The nanobody covered a patch of helices and loops on a DUF4913 domain-containing protein from Rhodococcus opacus, where aromatic and other hydrophobic side chains lay beside polar and charged ones. Binding was never measured; all structures and outcomes here were computed predictions.

Target sequence: MNPDGPTPVDVAELLDRIADLEKRLAATGDRQDMFAQALDAFEGAVHSAAAVDVAALAADDKDDTEQDRQPEKIDMAVLYDWVHTHVGKWAQRKIPRSATGTSGMRWCPWWFQHPEAVSRFEALRRAWTVCVRAKDPTAMAVYFRDFYDRTLDALTSETGPFHACSPAGHRDTEFVPIAEPPWEGDPHGPTHTDDVPSRSA

Starting nanobody: QVQLQESGGGLVQPGGSLRLSCAASGSTSDIDVYGWYRQAPGKQRELVAAIISGGITSYADSVKGRFTISRDNAKNTVYLQMNSLKPEDTAVYYCTASVNGGTTVYWGQGTQVTVSS

This is the structural model for those sequences.
């Protein structure tokens, strides 16, 4: 028995994964085409001094795969690969080895354990998909100035979500304390302290 | 809505191996990331391994090459195979499950791993 070799490969499972990736690639292409058409319409509306209905542009980017689509669901595998490729493999920054005792940018190799980072990188990825396909040759310069730099600065700030992290490891960061009344069904109340985050409903 | 049950901890000699299991039940279809954290006495909790939906794995430098995280989707179970154990690996190990981009994280009760002569 060879536990290190490939298990008896389920060819049907591999074919299903390939089909899924191909479907996702095609859907991405369709969304890019719709964005291109919407931007062309917006440009024309601006020339005629007519206001573009932003809600109509957003509505044209619908996906007919699921009627009851989960709102704002993030595909974490897609996001991970995108961040690895478009941030982690080419961004050159001076990052301290330790989270203690030095000023400078903070980075967490396990950025996906930080909800703020997940949300901000997903927004960045979506902005990138529009900008990289834009006809305007300055679109990527705007992307870096307005979206990439802002995102990276926010995340890597000494006070940002990675402030307790370093290349050596992830440390949980506390959420901003919000002074609000206890939510219904909060079993722990304000006097409870717990080293294990109690974030379940 | 997700419950996690760890098992497989115990006492082992340096250089030995253990396999931790984490069985997930409840609303498991929404889980994005499974993780293994550990907390040694007097130290802060640290993430040592994670597996993202789609099978991508990530490891702390201190365990890379010695620990392997894996998932059995049919059983909703995540494993941590720990080889070449060192006294520094002594800790309570916790399984976690993240949903909705990490907005909600569920924790198991923990299982003790002790590496000692």
């Amino acid at each position: 028995m060879n536990p290190d070799g490939p298990t008896p490969v389920d060819v049907a499972e591999l074919l299903d994964r390939i089909a899924d990736l191909e479907k996702r690639l095609a859907a991405t292409g369709d969304r890019q085409d719709m964005f291109a058409q919407a931007l062309d319409a917006f440009e024309g509306a601006v020339h005629s001094a007519a206001a573009v209905d932003v809600a109509a542009l957003a509505a044209d980017d619908k996906d007919d795969t699921e009627q009851d689509r989960q709102p704002e669901k993030i595909d974490m595998a897609v996001l991970y690969d995108w961040v690895h490729t478009h941030v982690g493999k080419w961004a050159q920054r001076k990052i301290p080895r330790s989270a203690t005792g030095t000023s400078g940018m903070r980075w967490c190799p396990w950025w996906f354990q930080h909800p703020e980072a997940v949300s901000r990188f997903e927004a960045l990825r979506r902005a990138w998909t529009v900008c990289v396909r834009a006809k305007d040759p300055t679109a990527m310069a705007v992307y870096f100035r307005d979206f990439y730099d802002r995102t990276l600065d926010a995340l890597t700030s000494e006070t940002g979500p990675f402030h307790a992290c370093s290349p050596a490891g992830h440390r949980d960061t506390e959420f901003v304390p919000i002074a609000e009344p206890p939510w219904e069904g909060d079993p722990h109340g304000p006097t409870h302290t717990d080293d294990v985050p109690s974030r379940s409903a | 809505q997700v419950q996690l049950q760890e098992s497989g901890g115990g006492l082992v000699q340096p250089g030995g191996s253990l396999r931790l299991s984490c069985a997930a039940s409840g609303s498991t279809s929404d889980i994005d990331v499974y993780g293994w954290y550990r907390q040694a006495p007097g130290k802060q909790r640290e993430l040592v391994a994670a597996i993202i939906s789609g099978g991508i794995t990530s490891y702390a430098d201190s365990v890379k090459g010695r620990f392997t995280i894996s998932r059995d989707n049919a059983k909703n179970t995540v494993y941590l195979q720990m080889n070449s154990l060192k006294p520094e690996d002594t800790a309570v190990y916790y399984c976690t499950a993240s949903v909705n981009g990490g907005t909600t994280v569920y924790w198991g009760q923990g299982t003790q791993v002790t590496v000692s002569s």

Numbering ran sequentially along each chain, without an antibody scheme. In the starting model, the binder's CDR1 and CDR2 rested against target Met76, Tyr80, Trp110 and Phe112, while its framework reached Trp110, Gln113, His170, Arg171 and Asp172. A script applied each step to the baseline, the best design so far.

Step 1 changed Ile56 to Leu in the binder's CDR2, where the isoleucine lay against target Tyr80. Swapped into the baseline, the change was predicted to impair binding. The variant could not be placed reliably, perhaps because isoleucine's branching near the backbone fitted the ring better.

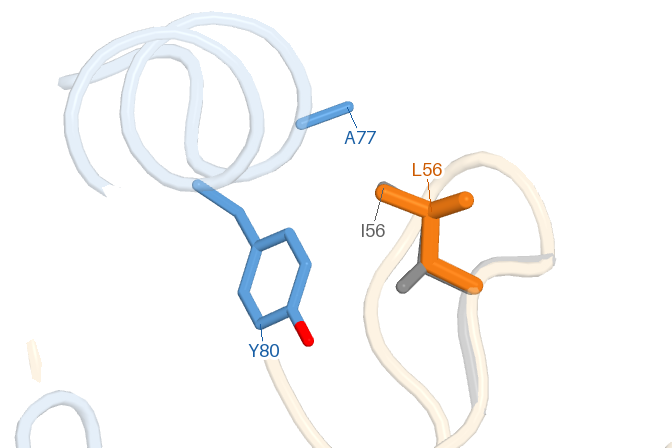
Ile56 to Leu, overlaid on the earlier pose, with the old side chain gray, the new one orange, and target Ala77 and Tyr80 blue. Here and below, any dashes link polar atoms that lie close in one sampled model; a bond that most other predictions lack is treated as absent in the text.

Step 2 changed Gly102 to Leu in CDR3, where the glycine grazed target Pro115. For this binder, leucine was expected to hinder binding. No dependable pose emerged; the loop may have needed glycine's small size or flexibility.

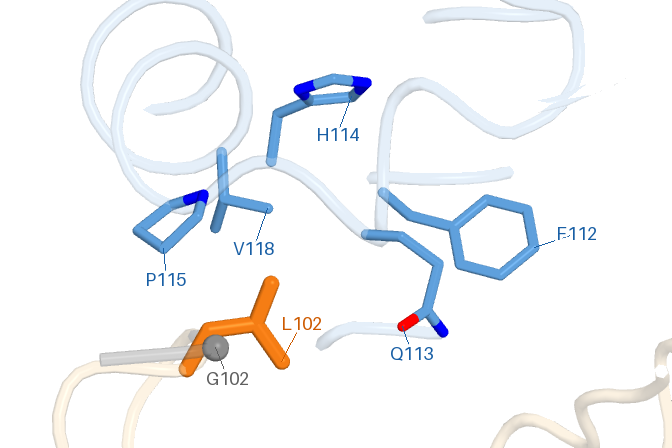
Gly102 to Leu, with target Phe112, Gln113 and Pro115.

Step 3 paired Ser58 to Asp in CDR2 with Gly101 to Ala in CDR3. The serine touched and hydrogen-bonded to target Trp110, and the glycine brushed Met76, Pro115 and Val118. Relative to the baseline, the pair was modelled as detrimental. Its pose was uncertain. A charge beside the tryptophan may have been costly, though neither change was tested alone.

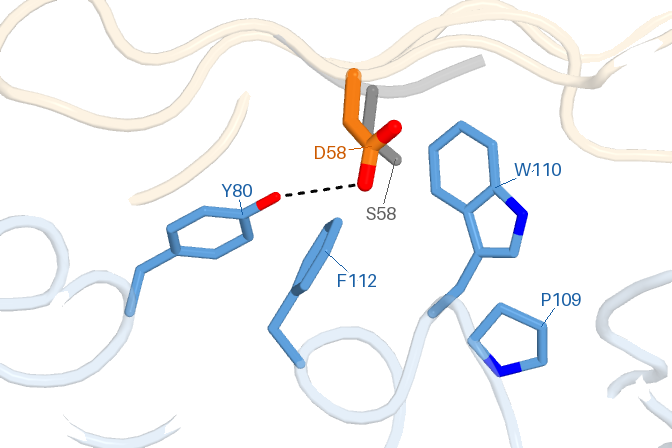
Ser58 to Asp, with target Tyr80, Trp110 and Phe112.

Step 4 combined Ile52 to Trp in CDR2 with Gly101 to His. The isoleucine nestled against target Met76, Tyr80 and Phe112, whereas the glycine made only glancing contacts. Together the changes weakened predicted binding and left no trustworthy pose. Tryptophan may have overfilled that hydrophobic site, but the histidine could also have contributed.

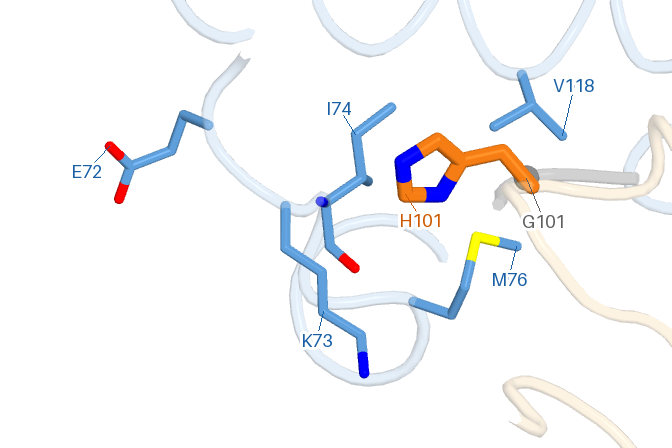
Gly101 to His, with target Ile74, Met76 and Val118.

Step 5 made two CDR3 changes, Gly101 to Ala and Val105 to Ile. The glycine skimmed the target, and the valine had no steady contact. For this binder, the pair was computed to be about neutral, and it was not kept. Ala101 leaned on target Val118 and Ile105 brushed Gln113, apparently too little to matter. This tolerance made Asp58 the likelier cause in step 3.

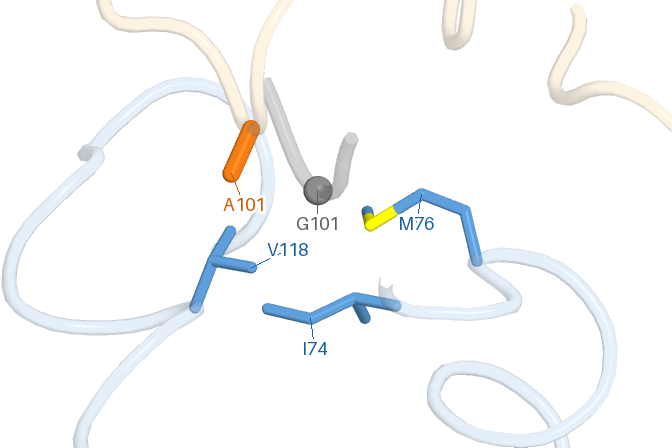
Gly101 to Ala, with target Ile74, Met76 and Val118.

Step 6 changed Ser98 to Leu and Thr104 to Arg in CDR3. The serine just reached target Gln113, while the threonine had no regular partner. The pair was predicted to be detrimental relative to the baseline. Without a reliable pose, crowding by leucine could not be told apart from an effect of arginine's charge.

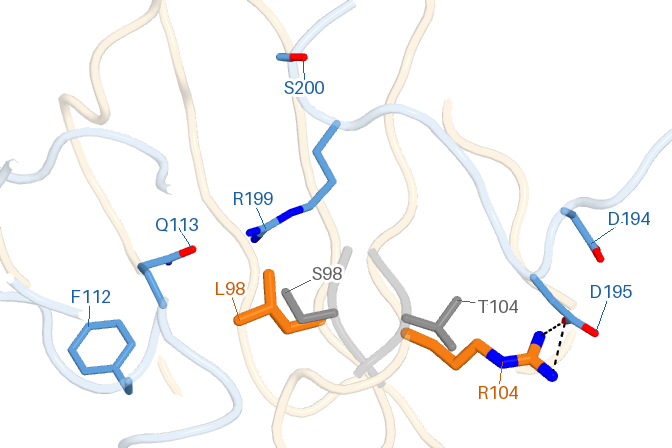
Ser98 to Leu and Thr104 to Arg, with target Phe112, Gln113, Asp194 and Arg199.

Step 7 joined Ile52 to Thr, at the contact with target Met76, Tyr80 and Phe112, with Tyr106 to Val, at a CDR3 position lacking steady contact. Put into the baseline, the changes impaired modelled binding. The placement was unresolved. Lost hydrophobic surface at position 52 was a plausible cause, although Tyr106 might have supported its own loop.

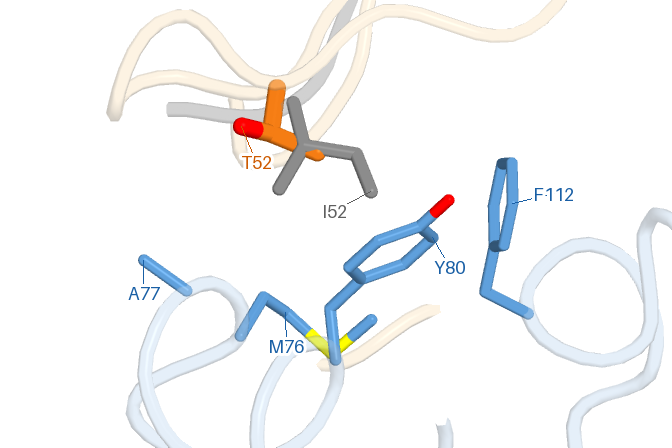
Ile52 to Thr, overlaid on the earlier pose, with target Met76, Tyr80 and Phe112.

Step 8 changed binder Thr104 to Asp, where the threonine made no lasting target contact. For this binder, the change was predicted to be roughly neutral, and the baseline stayed. Aspartate found no steady partner either, which probably explained the tolerance.

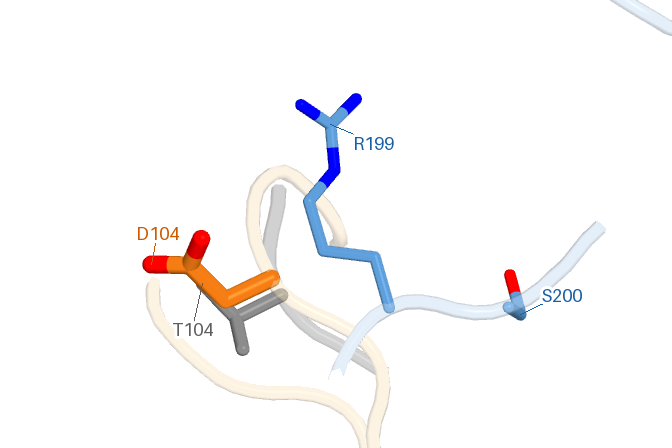
Thr104 to Asp, with target Arg199 and Ser200.

Step 9 combined Asp32 to Phe in CDR1 with Val105 to Ile. The aspartate lay against target Met76, and the valine had no consistent contact. Against the baseline, the pair was expected to be detrimental. No pose was convincing. Since Ile105 had been tolerated in step 5, suspicion fell on the bulky phenylalanine.

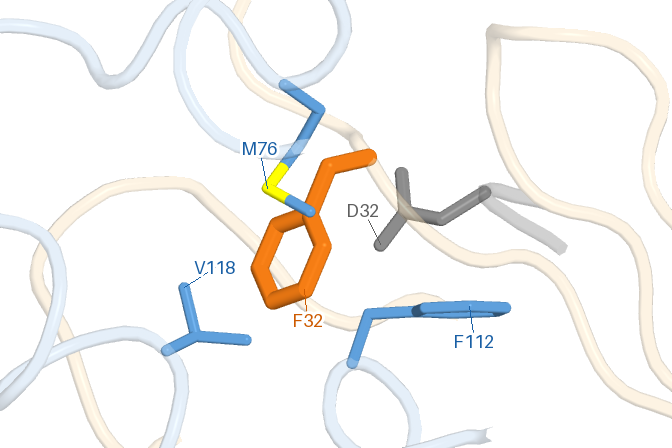
Asp32 to Phe, with target Met76, Phe112 and Val118.

Step 10 changed Gly54 to Leu in CDR2, where the glycine had no steady hold on the target. Introduced into the baseline, leucine lowered predicted binding. The pose was uncertain and contacts offered no explanation, though glycine may have allowed a turn in the loop.

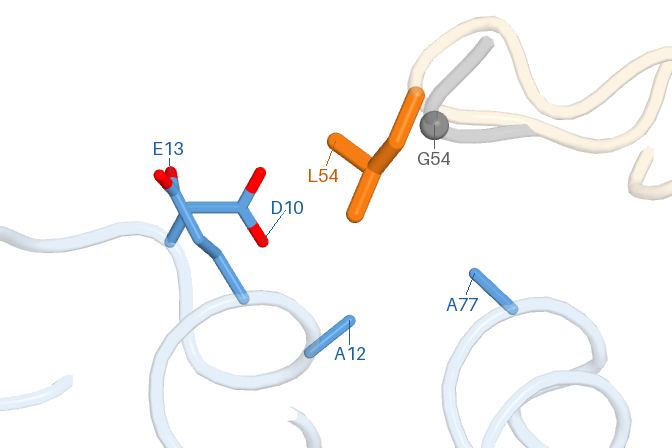
Gly54 to Leu, with target Asp10, Ala12, Glu13 and Ala77.

Step 11 changed binder Ile52 to Tyr, replacing the side chain that met target Met76, Tyr80 and Phe112. For this binder, tyrosine was computed to hinder binding. The complex did not settle into a clear arrangement, suggesting that the site's aromatic neighbours left little room for another ring.

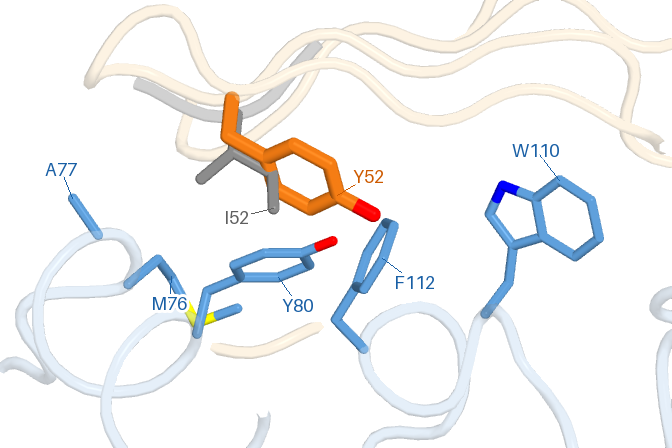
Ile52 to Tyr, overlaid on the earlier pose, with target Met76, Tyr80, Trp110 and Phe112.

Step 12 made Ile52 to Thr alone, at the same hydrophobic contact. It was predicted to be detrimental relative to the baseline, again without a reliable pose. Threonine is branched like isoleucine but smaller and polar, so branching alone seemed insufficient. This change could therefore have accounted for step 7.

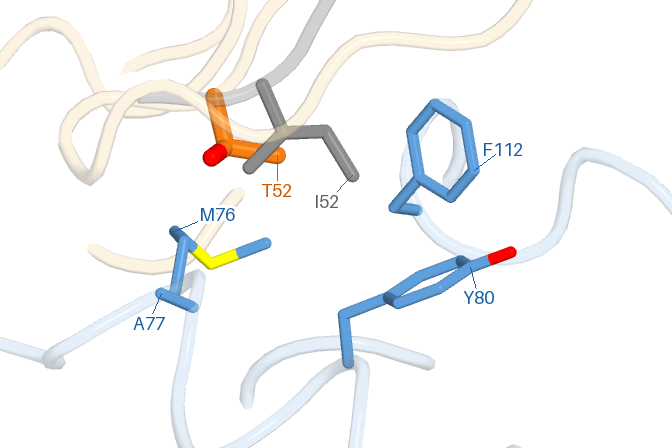
Ile52 to Thr, with target Met76, Ala77, Tyr80 and Phe112.

Step 13 changed binder Gly54 to Asp and Gly102 to Leu. The first glycine had no stable contact, and the second grazed target Pro115. Swapped into the baseline, the pair impaired computed binding and left the placement doubtful. Leu102 had been unfavorable alone, so the effect of Asp54 remained unknown.

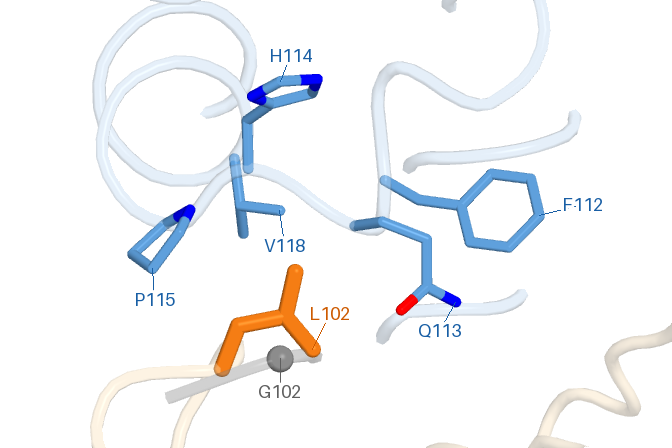
Gly102 to Leu, with target His114, Pro115 and Val118.

Step 14 changed Asn100 to Asp and Gly101 to Tyr in CDR3. The asparagine had no steady partner, and the glycine brushed target Met76, Pro115 and Val118. For this binder, the pair was predicted to help binding, and it became the baseline. Tyr101 hydrogen-bonded to the backbone of target Ile74 and pressed against Ile74, Met76 and Val118, while Asp100 only skimmed Pro115. The pose shifted, and binder Leu47 lost contact with target His170. Tyrosine, offering a ring to the hydrophobic side chains and a hydroxyl able to bond to backbone, was a plausible contributor, but no variant isolated it.

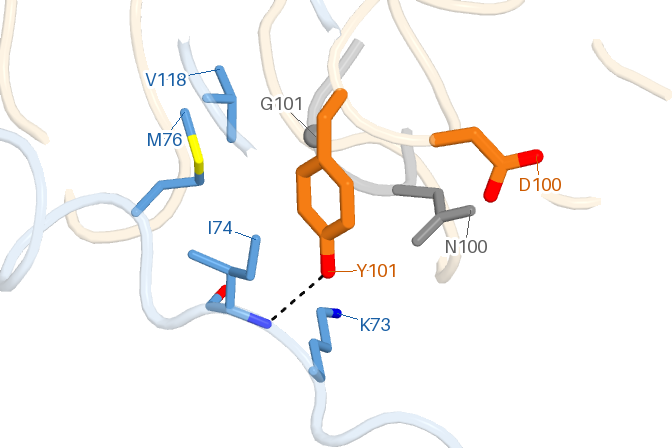
Gly101 to Tyr and Asn100 to Asp, with target Lys73, Ile74, Met76 and Val118.

Step 15 changed Ile52 to Arg and Tyr59 to Glu in CDR2. The isoleucine still sat against target Met76, Tyr80 and Phe112, and the tyrosine lightly touched Trp110. Relative to the new baseline, the pair was modelled as severely detrimental. No credible pose remained. Charges probably suited this hydrophobic surface poorly, though their separate effects were unknown.

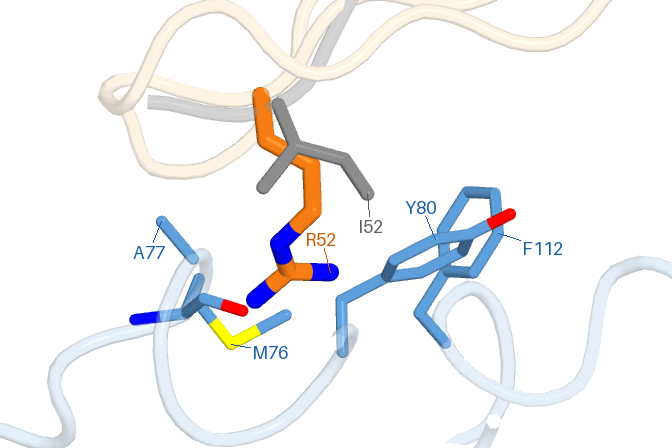
Ile52 to Arg, overlaid on the earlier pose, with target Met76, Tyr80 and Phe112.

Step 16 changed binder Ser98 to Phe, where the serine grazed target Gln113. Placed in the baseline, the change was predicted to impair binding greatly. The binder's position became uncertain. Together with the leucine in step 6, this suggested that large hydrophobic groups fitted badly beside the polar glutamine.

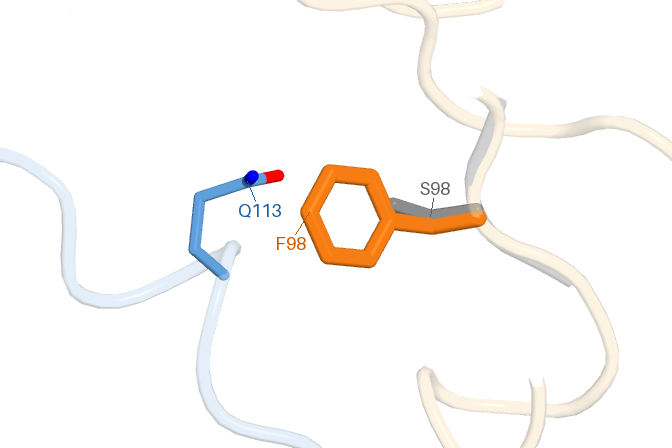
Ser98 to Phe, overlaid on the earlier pose, with target Gln113.

Step 17 changed binder Ser58 to Pro. In this baseline the serine rested on target Trp110 without its original hydrogen bond. For this binder, proline was expected to help binding, and it was carried forward. Pro58 contacted target Tyr80, Trp110 and Phe112, although binder Arg45 also came near the like-charged target Arg199. A compact nonpolar ring probably suited the aromatic cluster better than serine or the aspartate of step 3.

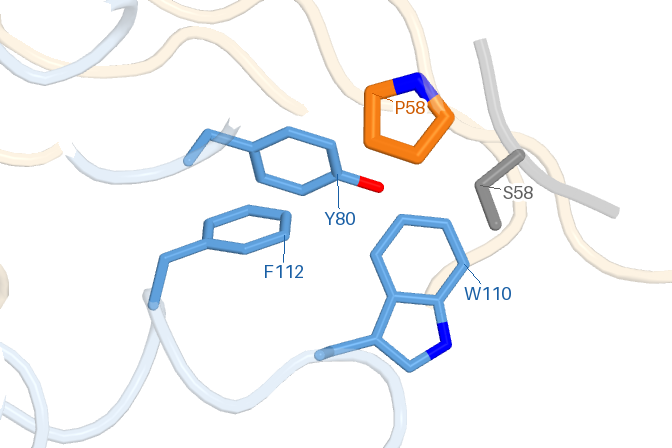
Ser58 to Pro, with target Tyr80, Trp110 and Phe112.

Step 18 changed binder Ser98 to Asn and Thr104 to Ser. Ser98 made only faint contact with target Gln113, and Thr104 had no steady partner. Relative to the baseline, the pair was predicted to be beneficial, and both changes were kept. Asn98 hydrogen-bonded to Gln113, Ser104 remained unengaged, and binder Arg45 no longer lay close to target Arg199. An amide may have matched the glutamine where leucine and phenylalanine could not, although the two changes were not separated.

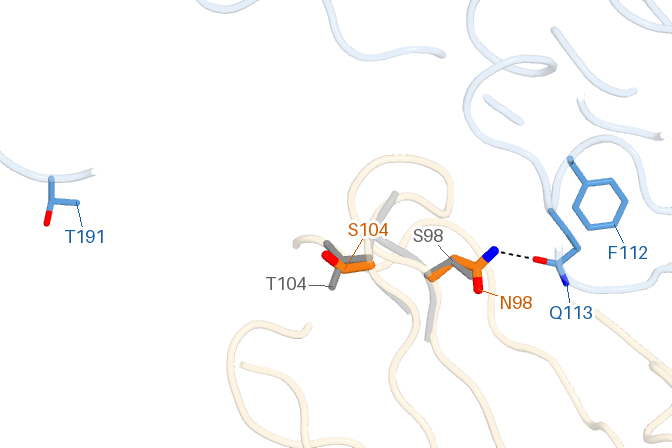
Ser98 to Asn and Thr104 to Ser, with target Phe112, Gln113 and Thr191.

The best design overall came from step 18 and was predicted to bind far better than the start, with a confidently modelled interface. It carried Ser58 to Pro, Ser98 to Asn, Asn100 to Asp, Gly101 to Tyr and Thr104 to Ser.

Final nanobody: QVQLQESGGGLVQPGGSLRLSCAASGSTSDIDVYGWYRQAPGKQRELVAAIISGGITPYADSVKGRFTISRDNAKNTVYLQMNSLKPEDTAVYYCTANVDYGTSVYWGQGTQVTVSS

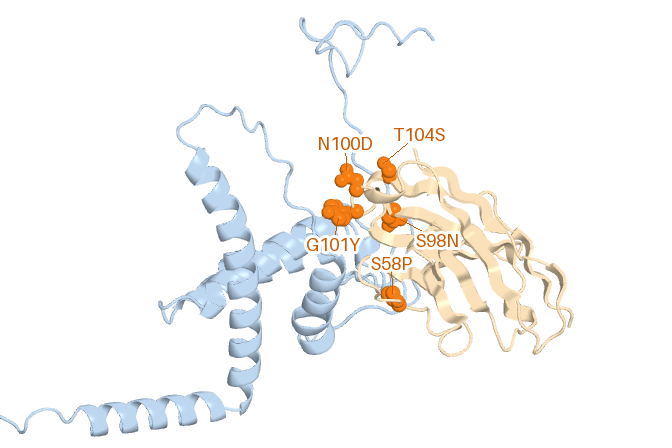
The final complex, with the target pale blue, the binder pale orange, and side chains that differ from the start as orange spheres.

The predictions favored compact nonpolar side chains over the target's Met76, Tyr80, Trp110 and Phe112, supplied by binder Val33, Leu47, Ala50, Ile52, Ile56 and Pro58. In CDR3 they favored designs with tyrosine at 101, spanning target Ile74, Met76 and Val118, and a small amide at 98, bonding to Gln113, though each arrived with a second change. Polar framework contacts completed the interface: binder Gln44 hydrogen-bonded to target Arg171, and binder Arg45 formed a salt bridge with target Asp172.

Binder position 104 tolerated small polar or acidic residues. The predictions argued against aromatic or polar replacements for Ile52, leucine in place of Ile56, Gly54 or Gly102, and hydrophobic bulk at 98. With less certainty, because the evidence came from paired changes, they also disfavored phenylalanine at 32 and charges at 52, 58 or 59, beside the target's aromatic cluster.